Target, dihydroorotate dehydrogenase from Methanobacteriales: MILHKKIRVVDSIRVLAPMAGISDAEFCLKLIPYGFDMVTLGGYNADRETSRAGRLIAQRGRPEFDFECSELRSIINHEASRIKEMFDVMVSVNIRALEPERMVEISSIESVDVVEINAHCRQPEITEIGAGQSMLLDPEFLEDFTAEVTRRAKSEVSVKIRGNVPGADTLGVAGVLADLGVDYIHLDAMKPGEDRADLELVSLVSGVKGDSILIGNNSVRDLESARAMLAAGADAVSVARAAISGRLGFNLRELKFNSD

Starting binder, a nanobody (VHH): DVQLVESGGGLVQPGGSLRLSCVASGFDFSKFDMGWVRQAPGKGLEWVSEIWSDGKTDYADSVKGRFAISRDNAKNTLYLQMNRLKPEDTAVYYCARGEDDAIDDGYAGQGTQVTVSS

Co-folded model of the target and the binder:
Amino acid sequence: MILHKKIRVVDSIRVLAPMAGISDAEFCLKLIPYGFDMVTLGGYNADRETSRAGRLIAQRGRPEFDFECSELRSIINHEASRIKEMFDVMVSVNIRALEPERMVEISSIESVDVVEINAHCRQPEITEIGAGQSMLLDPEFLEDFTAEVTRRAKSEVSVKIRGNVPGADTLGVAGVLADLGVDYIHLDAMKPGEDRADLELVSLVSGVKGDSILIGNNSVRDLESARAMLAAGADAVSVARAAISGRLGFNLRELKFNSD
Amino acid sequence: DVQLVESGGGLVQPGGSLRLSCVASGFDFSKFDMGWVRQAPGKGLEWVSEIWSDGKTDYADSVKGRFAISRDNAKNTLYLQMNRLKPEDTAVYYCARGEDDAIDDGYAGQGTQVTVSS
Repeated sequence: MILHKKIRVVDSIRVLAPMAGISDAEFCLKLIPYGFDMVTLGGYNADRETSRAGRLIAQRGRPEFDFECSELRSIINHEASRIKEMFDVMVSVNIRALEPERMVEISSIESVDVVEINAHCRQPEITEIGAGQSMLLDPEFLEDFTAEVTRRAKSEVSVKIRGNVPGADTLGVAGVLADLGVDYIHLDAMKPGEDRADLELVSLVSGVKGDSILIGNNSVRDLESARAMLAAGADAVSVARAAISGRLGFNLRELKFNSD
Repeated sequence: DVQLVESGGGLVQPGGSLRLSCVASGFDFSKFDMGWVRQAPGKGLEWVSEIWSDGKTDYADSVKGRFAISRDNAKNTLYLQMNRLKPEDTAVYYCARGEDDAIDDGYAGQGTQVTVSS
């Protein structure tokens, strides 16, 4: 008997991170052969207010932020199905939203394995309406939003957060997400003003992640940096900028975990 | 307080050349990878080139051999020399600071228009 939540392979540990305007199905298809287990589409704007913010961003030359949100389910299904037809990988979808209903609707798309709440975007039009990384500055809203999505989603749930945001309690947020039972905590372990990962922050978050899978992101650019992320306490690694060309300078299948 | 200001765009005939500049402020430019992306009319973003903080470069296949990225860390300035321009190179060109969130949530400038037309 098939469960209400989609069944997935639980040993996915090599993630292609979302890069809006870039990480579409065609991009993901190029990168999967480098050893990714999960690829991320988006970010997309899923509701009226985030779509309006996206139109404002598009007016200043970023049309990748402009979607008709009524068409979003169809767009996501098309993109995710293209990937699933070619490869047996997990497909995650990164979503900017203020209404949890929109995440739940997207989670019901059969080709979507994970819905990822975007608590990470810092485009001013998005943060001004309380979405993206602004959710980290409103922990009661983030908790209520995430609780509703986690309770109702038909897929697994990820939350992508930015580390070291001024005024945010990264460790407190991670602990709350773990207590809510999110499947993944996707941590951008940035250091403000530096082009390297905050591995100490990864270790601290690892101590409060509970049963959630910690995906470590930021500055994963070779096997050495991937191993450092895992050694710091991440359960999985996420690659963004190192893949931006549609090529990767290393093969993730060479990344060894202790139990492989 | 991070600012990236692109300049050097314009109208040029096929086969011509342009040199784009991007002046950076508000951060330690020498510590960051820098890049160029472009957006043709009605199209999505296309990655063009990147220059790393250690000086390594990479290019999209569509521009390799015609474009050259460079940086002057003393002037906080990123450059893109564009040679043998084609009508397909018509786009708004954006300078971007390399963070792991790249173009999505990273810092990019306002863009400079390049139009290649007879």

The site consists mostly of loops. It includes the target arginines R62, R122, R162, R221, R241 and R247, a nonpolar patch formed by M19, I22 and I244, an acidic stretch from G193 to D195, and a polar stretch from N217 to S219. The nanobody meets it with the long loop around positions 97 to 107, with residues 32 and 33, and with part of its framework. Both chains are numbered sequentially, without an antibody numbering scheme.

Every structure and binding outcome described here comes from computation, and none from experiment. Each design is built on and compared with the template, the best sequence so far, which at first is the starting nanobody.

## Design 1: K31N/D58Y

According to the prediction, K31N/D58Y makes the binder worse at holding the target. Binder D58 forms a salt bridge with target R247, whereas Y58 finds no lasting partner. Position 31 is peripheral before and after. The lost charge pair is the likelier cause, although a new one appears between binder E50 and target R241.

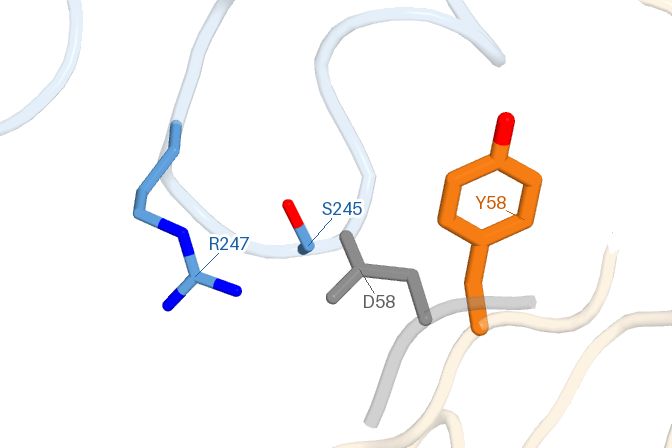
D58Y beside target S245 and R247, with the old side chain in gray, the new one in orange and target residues in blue. The close-ups each come from a single predicted structure, whose polar contacts are dashed; only those that persist from model to model count as bonds in the text.

## Design 2: F32P/D105S

For F32P/D105S, predicted binding is down. In the template, F32 lies against target G193, E194 and D195, while binder D105 hydrogen-bonds to target H120 and R122 and pairs with R162. The variant cannot be placed reliably, so the loss of the ring cannot be separated from the loss of the charge.

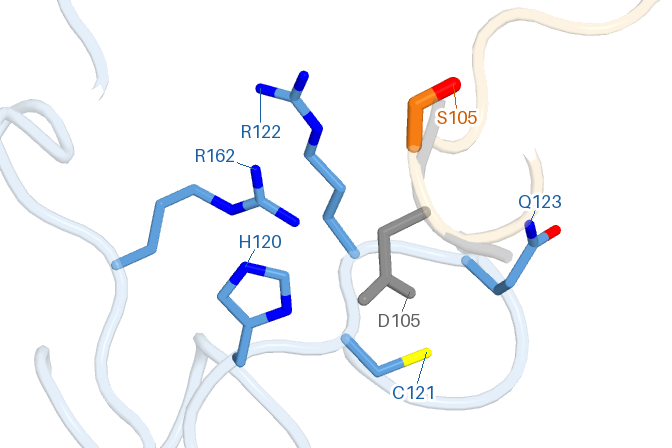
D105S with target H120, C121, R122, Q123 and R162.

## Design 3: F32Y/Y107F

The sequence containing F32Y/Y107F is predicted to bind about as tightly as the template, which is retained. Y32 only grazes target G193, and position 107 stays at the margin, near target R122. Binder D105 also loses its hydrogen bond to target H120. These exchanges between aromatic residues appear tolerated despite the lighter contact.

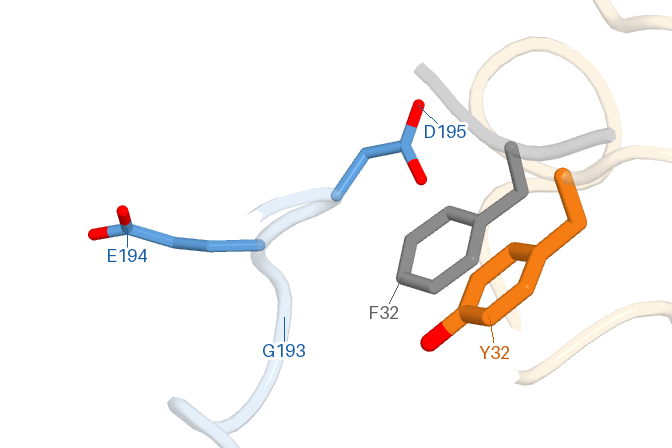
F32Y beside target G193, E194 and D195.

## Design 4: E50D/D105S/Y107G

After E50D/D105S/Y107G, the computed affinity is about the same, and the replacements are not kept. S105 rests against target R122 but lacks the aspartate's hydrogen bonds and its bridge to target R162. G107 gives up only a faint contact. Binder D50 gains a salt bridge to target R241 as binder D33 loses one, and binder D101 now pairs with R122. Other acids may therefore cover for D105.

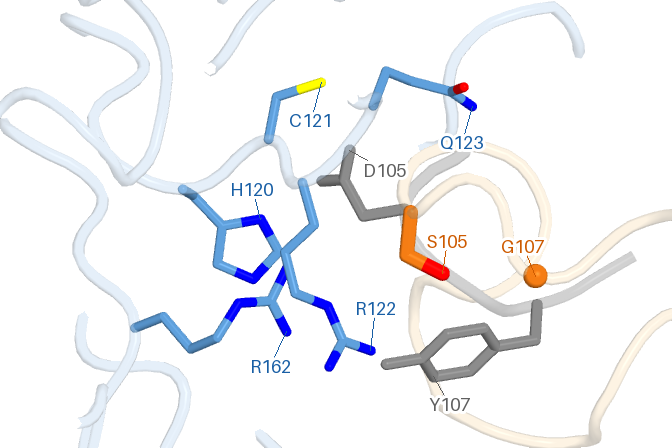
D105S and Y107G with target H120, R122 and R162.

## Design 5: D101E/A102S/D105E

In the model, D101E/A102S/D105E leaves the binder no better or worse at holding the target. E105 preserves the salt bridge to target R162 but not the hydrogen bonds of D105. E101 makes only glancing contacts where D101 sat near the like charge of target D188, and S102 settles against target M19. Small gains and losses may cancel, and the template stands.

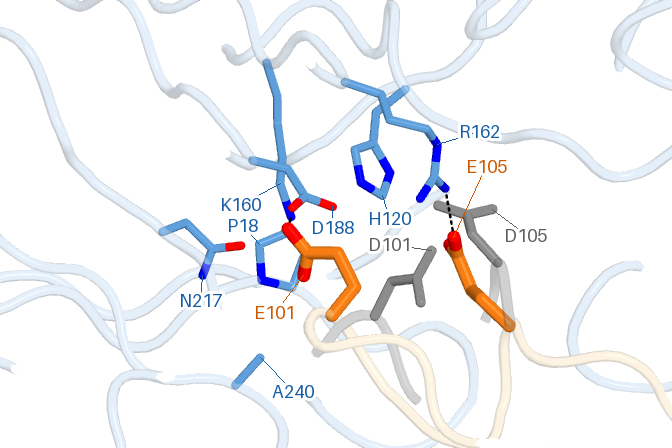
D101E and D105E among target H120, K160, R162, D188 and N217.

## Design 6: D33Y/D100Q/I103T

The computed call for D33Y/D100Q/I103T is that binding is down. In the template, D33 pairs with target R241, D100 lies against target N218, and I103 covers target I22 and I244. No dependable pose emerges for the variant. Removing negative charge and making a nonpolar contact more polar could each contribute.

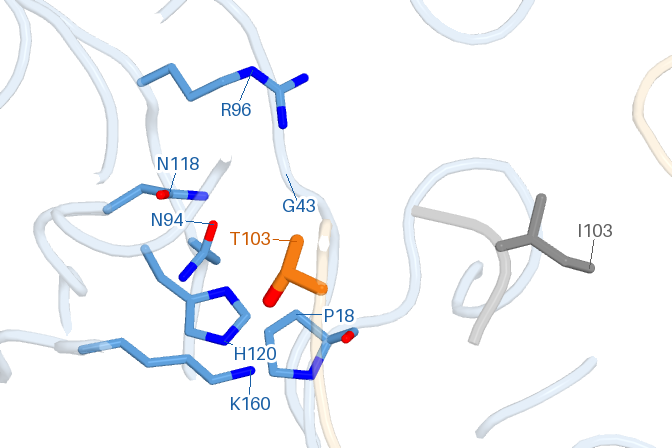
I103T, with the variant laid onto the template's pose, near target P18, N94, H120 and K160.

## Design 7: E99I/D100Y/Y107L

The sequence containing E99I/D100Y/Y107L is predicted to bind more loosely. The binder shifts, and each new side chain finds a surface: I99 on target I244, Y100 on target M19 and A240, and L107 on target R62. The salt bridge from E99 to target R122 disappears, although binder D105 takes up that arginine. The added packing apparently does not repay the removal of acids from an arginine-rich site.

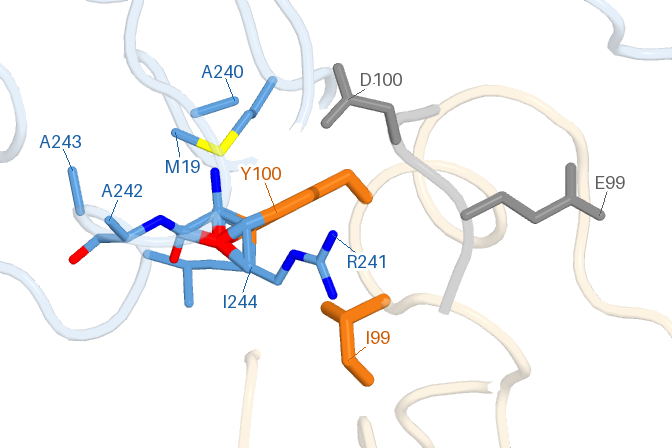
D100Y and E99I, with the old binder laid onto the new pose, near target M19, A240, R241 and I244.

## Design 8: F29I/D100E/I103D

After F29I/D100E/I103D, the predicted affinity is far lower, and the binder's position is uncertain. I103D puts a charge where the template touches the nonpolar target residues I22 and I244, which is plausibly costly. Binder F29 has no regular target contact but might support its own loop. The effect of lengthening D100, next to target N218, cannot be read from this combination.

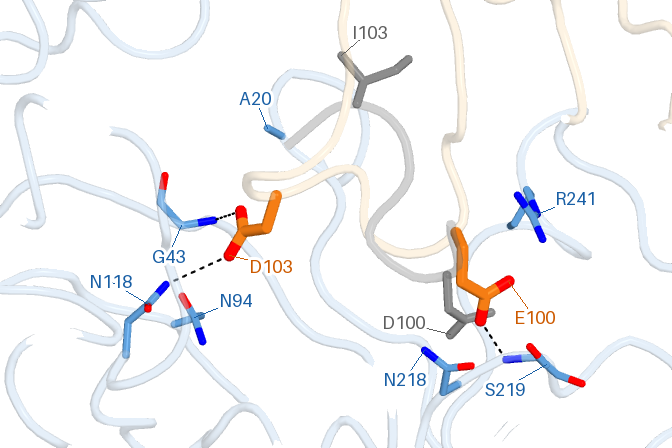
D100E and I103D with target A20, N118, N218, S219 and R241.

## Design 9: F32Q/D58W

The prediction is that F32Q/D58W weakens the binder's hold on the target. The replacements remove the ring that lies along target G193 to D195 and the acid that pairs with target R247. The new contacts are unresolved, but the result agrees with design 1, where an aromatic residue also replaces D58.

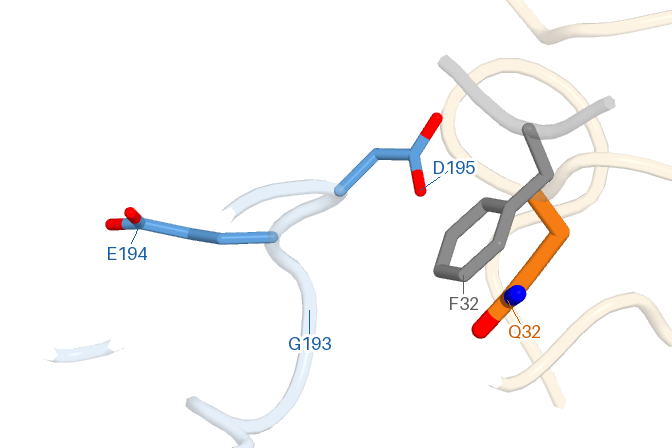
F32Q beside target G193, E194 and D195.

## Design 10: D33M/E99R

With D33M/E99R, modelled binding is sharply down. Template residues D33 and E99 form salt bridges with target R241 and R122, respectively. Methionine cannot supply the first, and arginine reverses the charge needed for the second. Repulsion is a reasonable inference, though there is no trustworthy pose to confirm it.

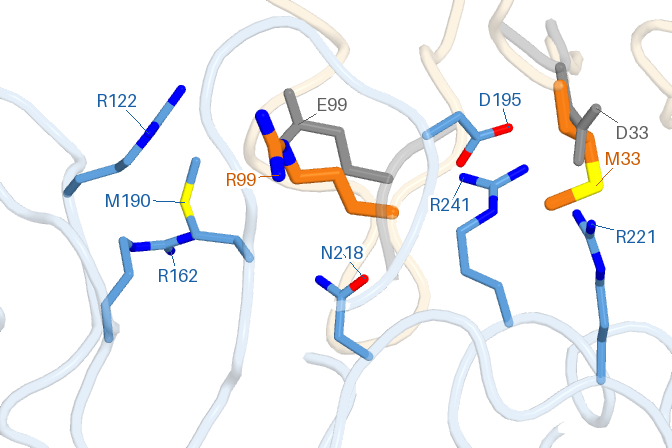
E99R and D33M with target R122, R162, D195, R221 and R241.

## Design 11: F32V/D105T

The sequence containing F32V/D105T is expected to bind more loosely, and it settles into no clear pose. Valine offers less surface than phenylalanine to target G193 to D195, and threonine has no charge for target R162. Because design 4 tolerates a neutral residue at binder position 105, suspicion falls more on the missing ring.

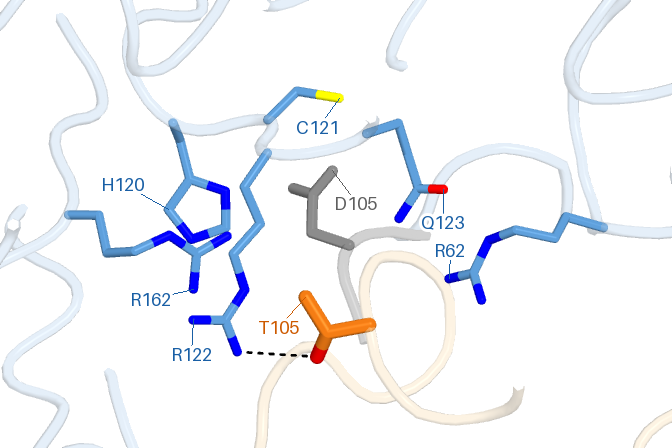
D105T with target R62, H120, R122 and R162.

## Design 12: D33K/E99R

After D33K/E99R, the computed affinity is much lower. The acids that pair with target R241 and R122 both become bases, and the complex cannot be modelled with confidence. This design and design 10 share E99R and a large loss, which suggests that positive charge suits position 99 poorly, although both also remove D33.

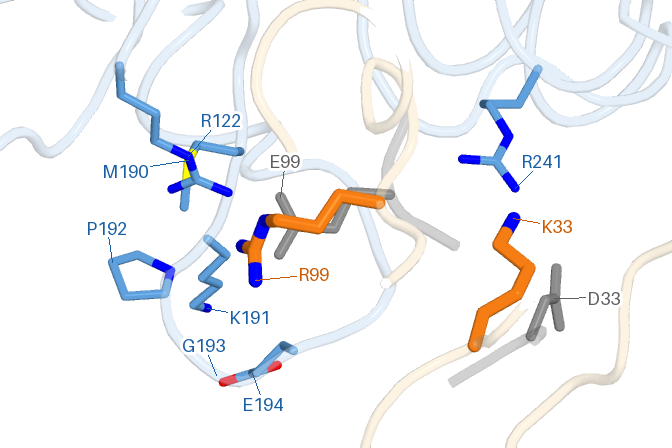
E99R and D33K with target R122, K191, E194 and R241.

## Design 13: F32W/D100E

According to the prediction, F32W/D100E makes the binder better at holding the target. W32 covers the same target stretch as F32, from G193 to D195. Where D100 simply lies against target N218, E100 also hydrogen-bonds to target N217 and to the backbone of S219 and A240. The extra methylene plausibly brings the carboxylate within reach of these groups, though the larger ring at 32 may contribute too.

This design becomes the template. Its result also suggests that the loss in design 8 owes more to F29I or I103D than to D100E.

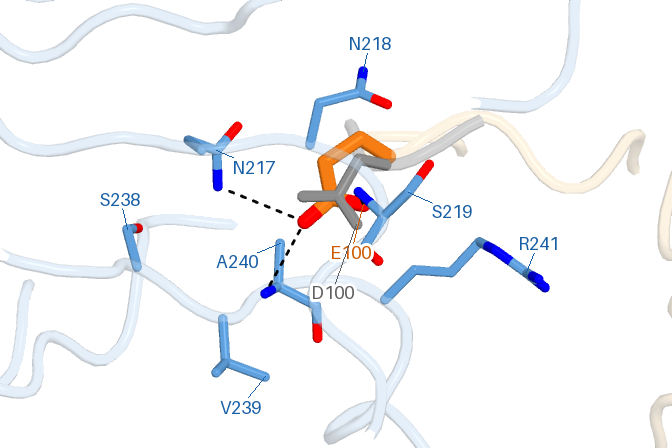
D100E with target N217, N218, S219, A240 and R241.

## Design 14: D58S/E100R/D101K

For D58S/E100R/D101K, predicted binding is steeply down. In the template, D58 pairs with target R247, D101 pairs with target R162, and E100 hydrogen-bonds around target N217. The variant has no well-defined placement. Stripping these acids and adding basic residues probably sets the binder against the target's positive charge.

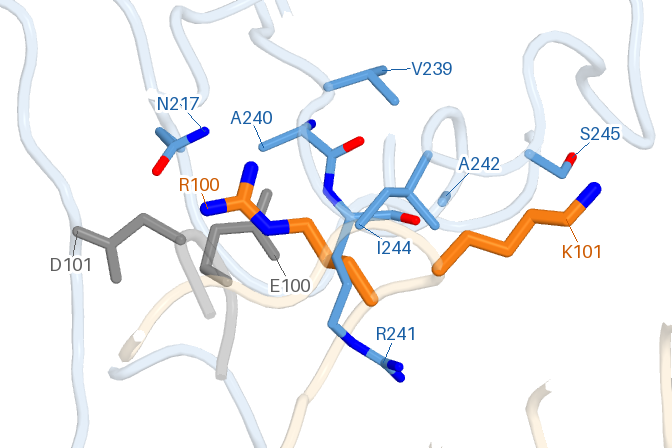
E100R and D101K, with the variant laid onto the template's pose, near target N217, A240, R241 and I244.

## Design 15: A102I/Y107R

The sequence containing A102I/Y107R is predicted to bind more tightly. A102 has no consistent contact, whereas the larger I102 leans on target R241. Neither tyrosine nor arginine at 107 engages the target steadily here. The pose moves: binder D104 gains a salt bridge to target R62, while binder E99 loses its bridge to target R122 and binder E100 lets go of target N217.

The packing at 102 is a plausible source of the gain, but it cannot be separated from this rearrangement. Both replacements enter the template.

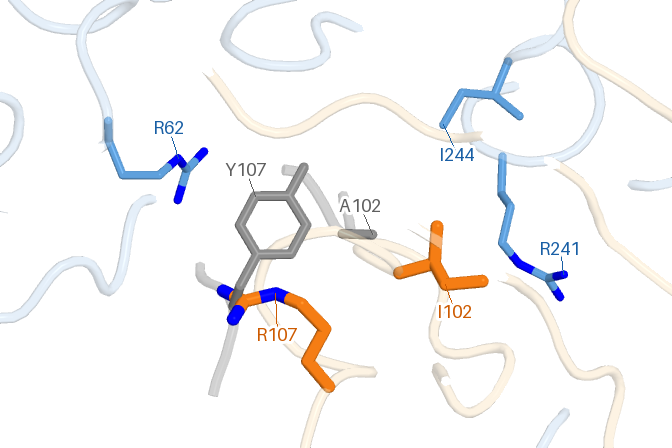
A102I and Y107R with target R62, R241 and I244.

## Design 16: W52R/Y59Q/I103P

After W52R/Y59Q/I103P, the predicted affinity is higher. In the template I103 touches target I244, whereas P103 also reaches target M19 and I22. Proline is nonpolar and restricts the backbone, so it may seat the loop on this patch. R52 gives up the tryptophan's contact with target R221, and Q59 keeps a backbone hydrogen bond to target R247.

The binder shifts again, bringing its Q39, L45 and Y94 against target P63, G21 and G61, while its D33 and E50 lose their bridges to target R241. No single replacement can be credited, and all three are carried forward.

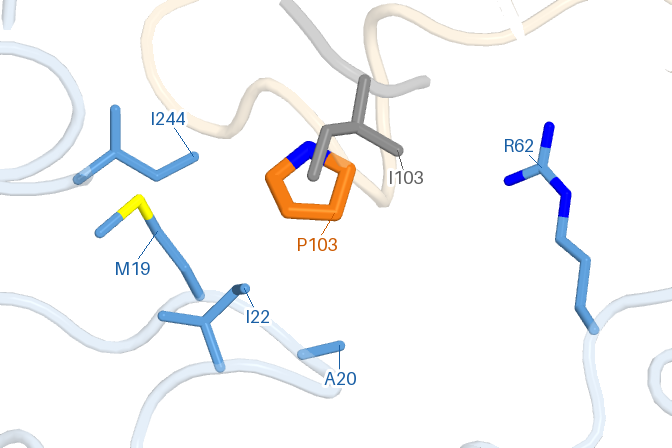
I103P with target M19, A20, I22, R62 and I244.

## Design 17: E100Y/R107Y

In the model, E100Y/R107Y makes the binder far worse at holding the target. In the current template, E100 hydrogen-bonds to target N217, S219 and A240 and forms a salt bridge with R241. Binder R107 now lies against target R62 and pairs with target E64. In the variant's shifted pose, Y100 rests on target M190 and Y107 has no stable partner, and the packing of binder D101 and I102 is lost as well. Tyrosine seems unable to stand in for these charged contacts, though the share of each position is unknown. The template is unchanged.

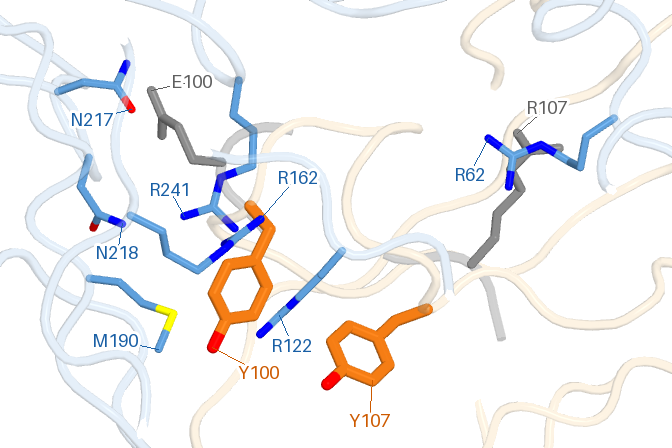
E100Y and R107Y with target R62, M190, N217 and R241.

## The resulting nanobody

The best sequence overall is design 16: DVQLVESGGGLVQPGGSLRLSCVASGFDFSKWDMGWVRQAPGKGLEWVSEIRSDGKTDQADSVKGRFAISRDNAKNTLYLQMNRLKPEDTAVYYCARGEEDIPDDGRAGQGTQVTVSS

It carries F32W/W52R/Y59Q/D100E/A102I/I103P/Y107R. It is predicted to bind far better than the starting nanobody, and its interface is modelled with confidence.

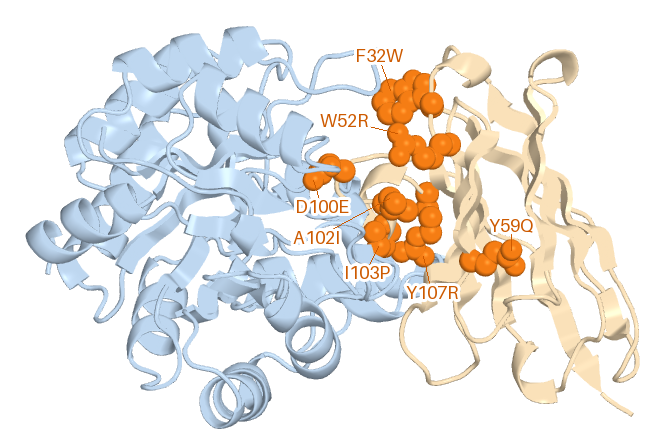
The whole final complex, with the target in pale blue, the binder in pale orange and the side chains that differ from the start as orange spheres.

## What the target wants from a binder

The predictions favor acidic side chains facing the target's arginines. Glutamate at binder position 100 is central, reaching target N217, the backbone of S219 and A240, and R241. Around it, binder E99 and D105 pair with target R122, D105 also with target R162, D104 with target R62, D33 with target R221, and D58 and D61 with target R247. Position 105 accepts glutamate or serine in some combinations.

They also favor an aromatic ring at binder position 32, beside target G193 to D195, and nonpolar residues at 102 and 103, where isoleucine and proline together cover target M19, I22, R241 and I244. Positive charge is accommodated at binder position 107, which can reach target E64, and at 52, where it stays out of contact.

The predictions disfavor designs with basic residues at binder positions 33 or 99 to 101, tyrosine at 100, aromatics in place of D58, a nonaromatic residue at 32, or a polar or charged residue at 103. Because every replacement is tested alongside others, these preferences are inferences from combinations.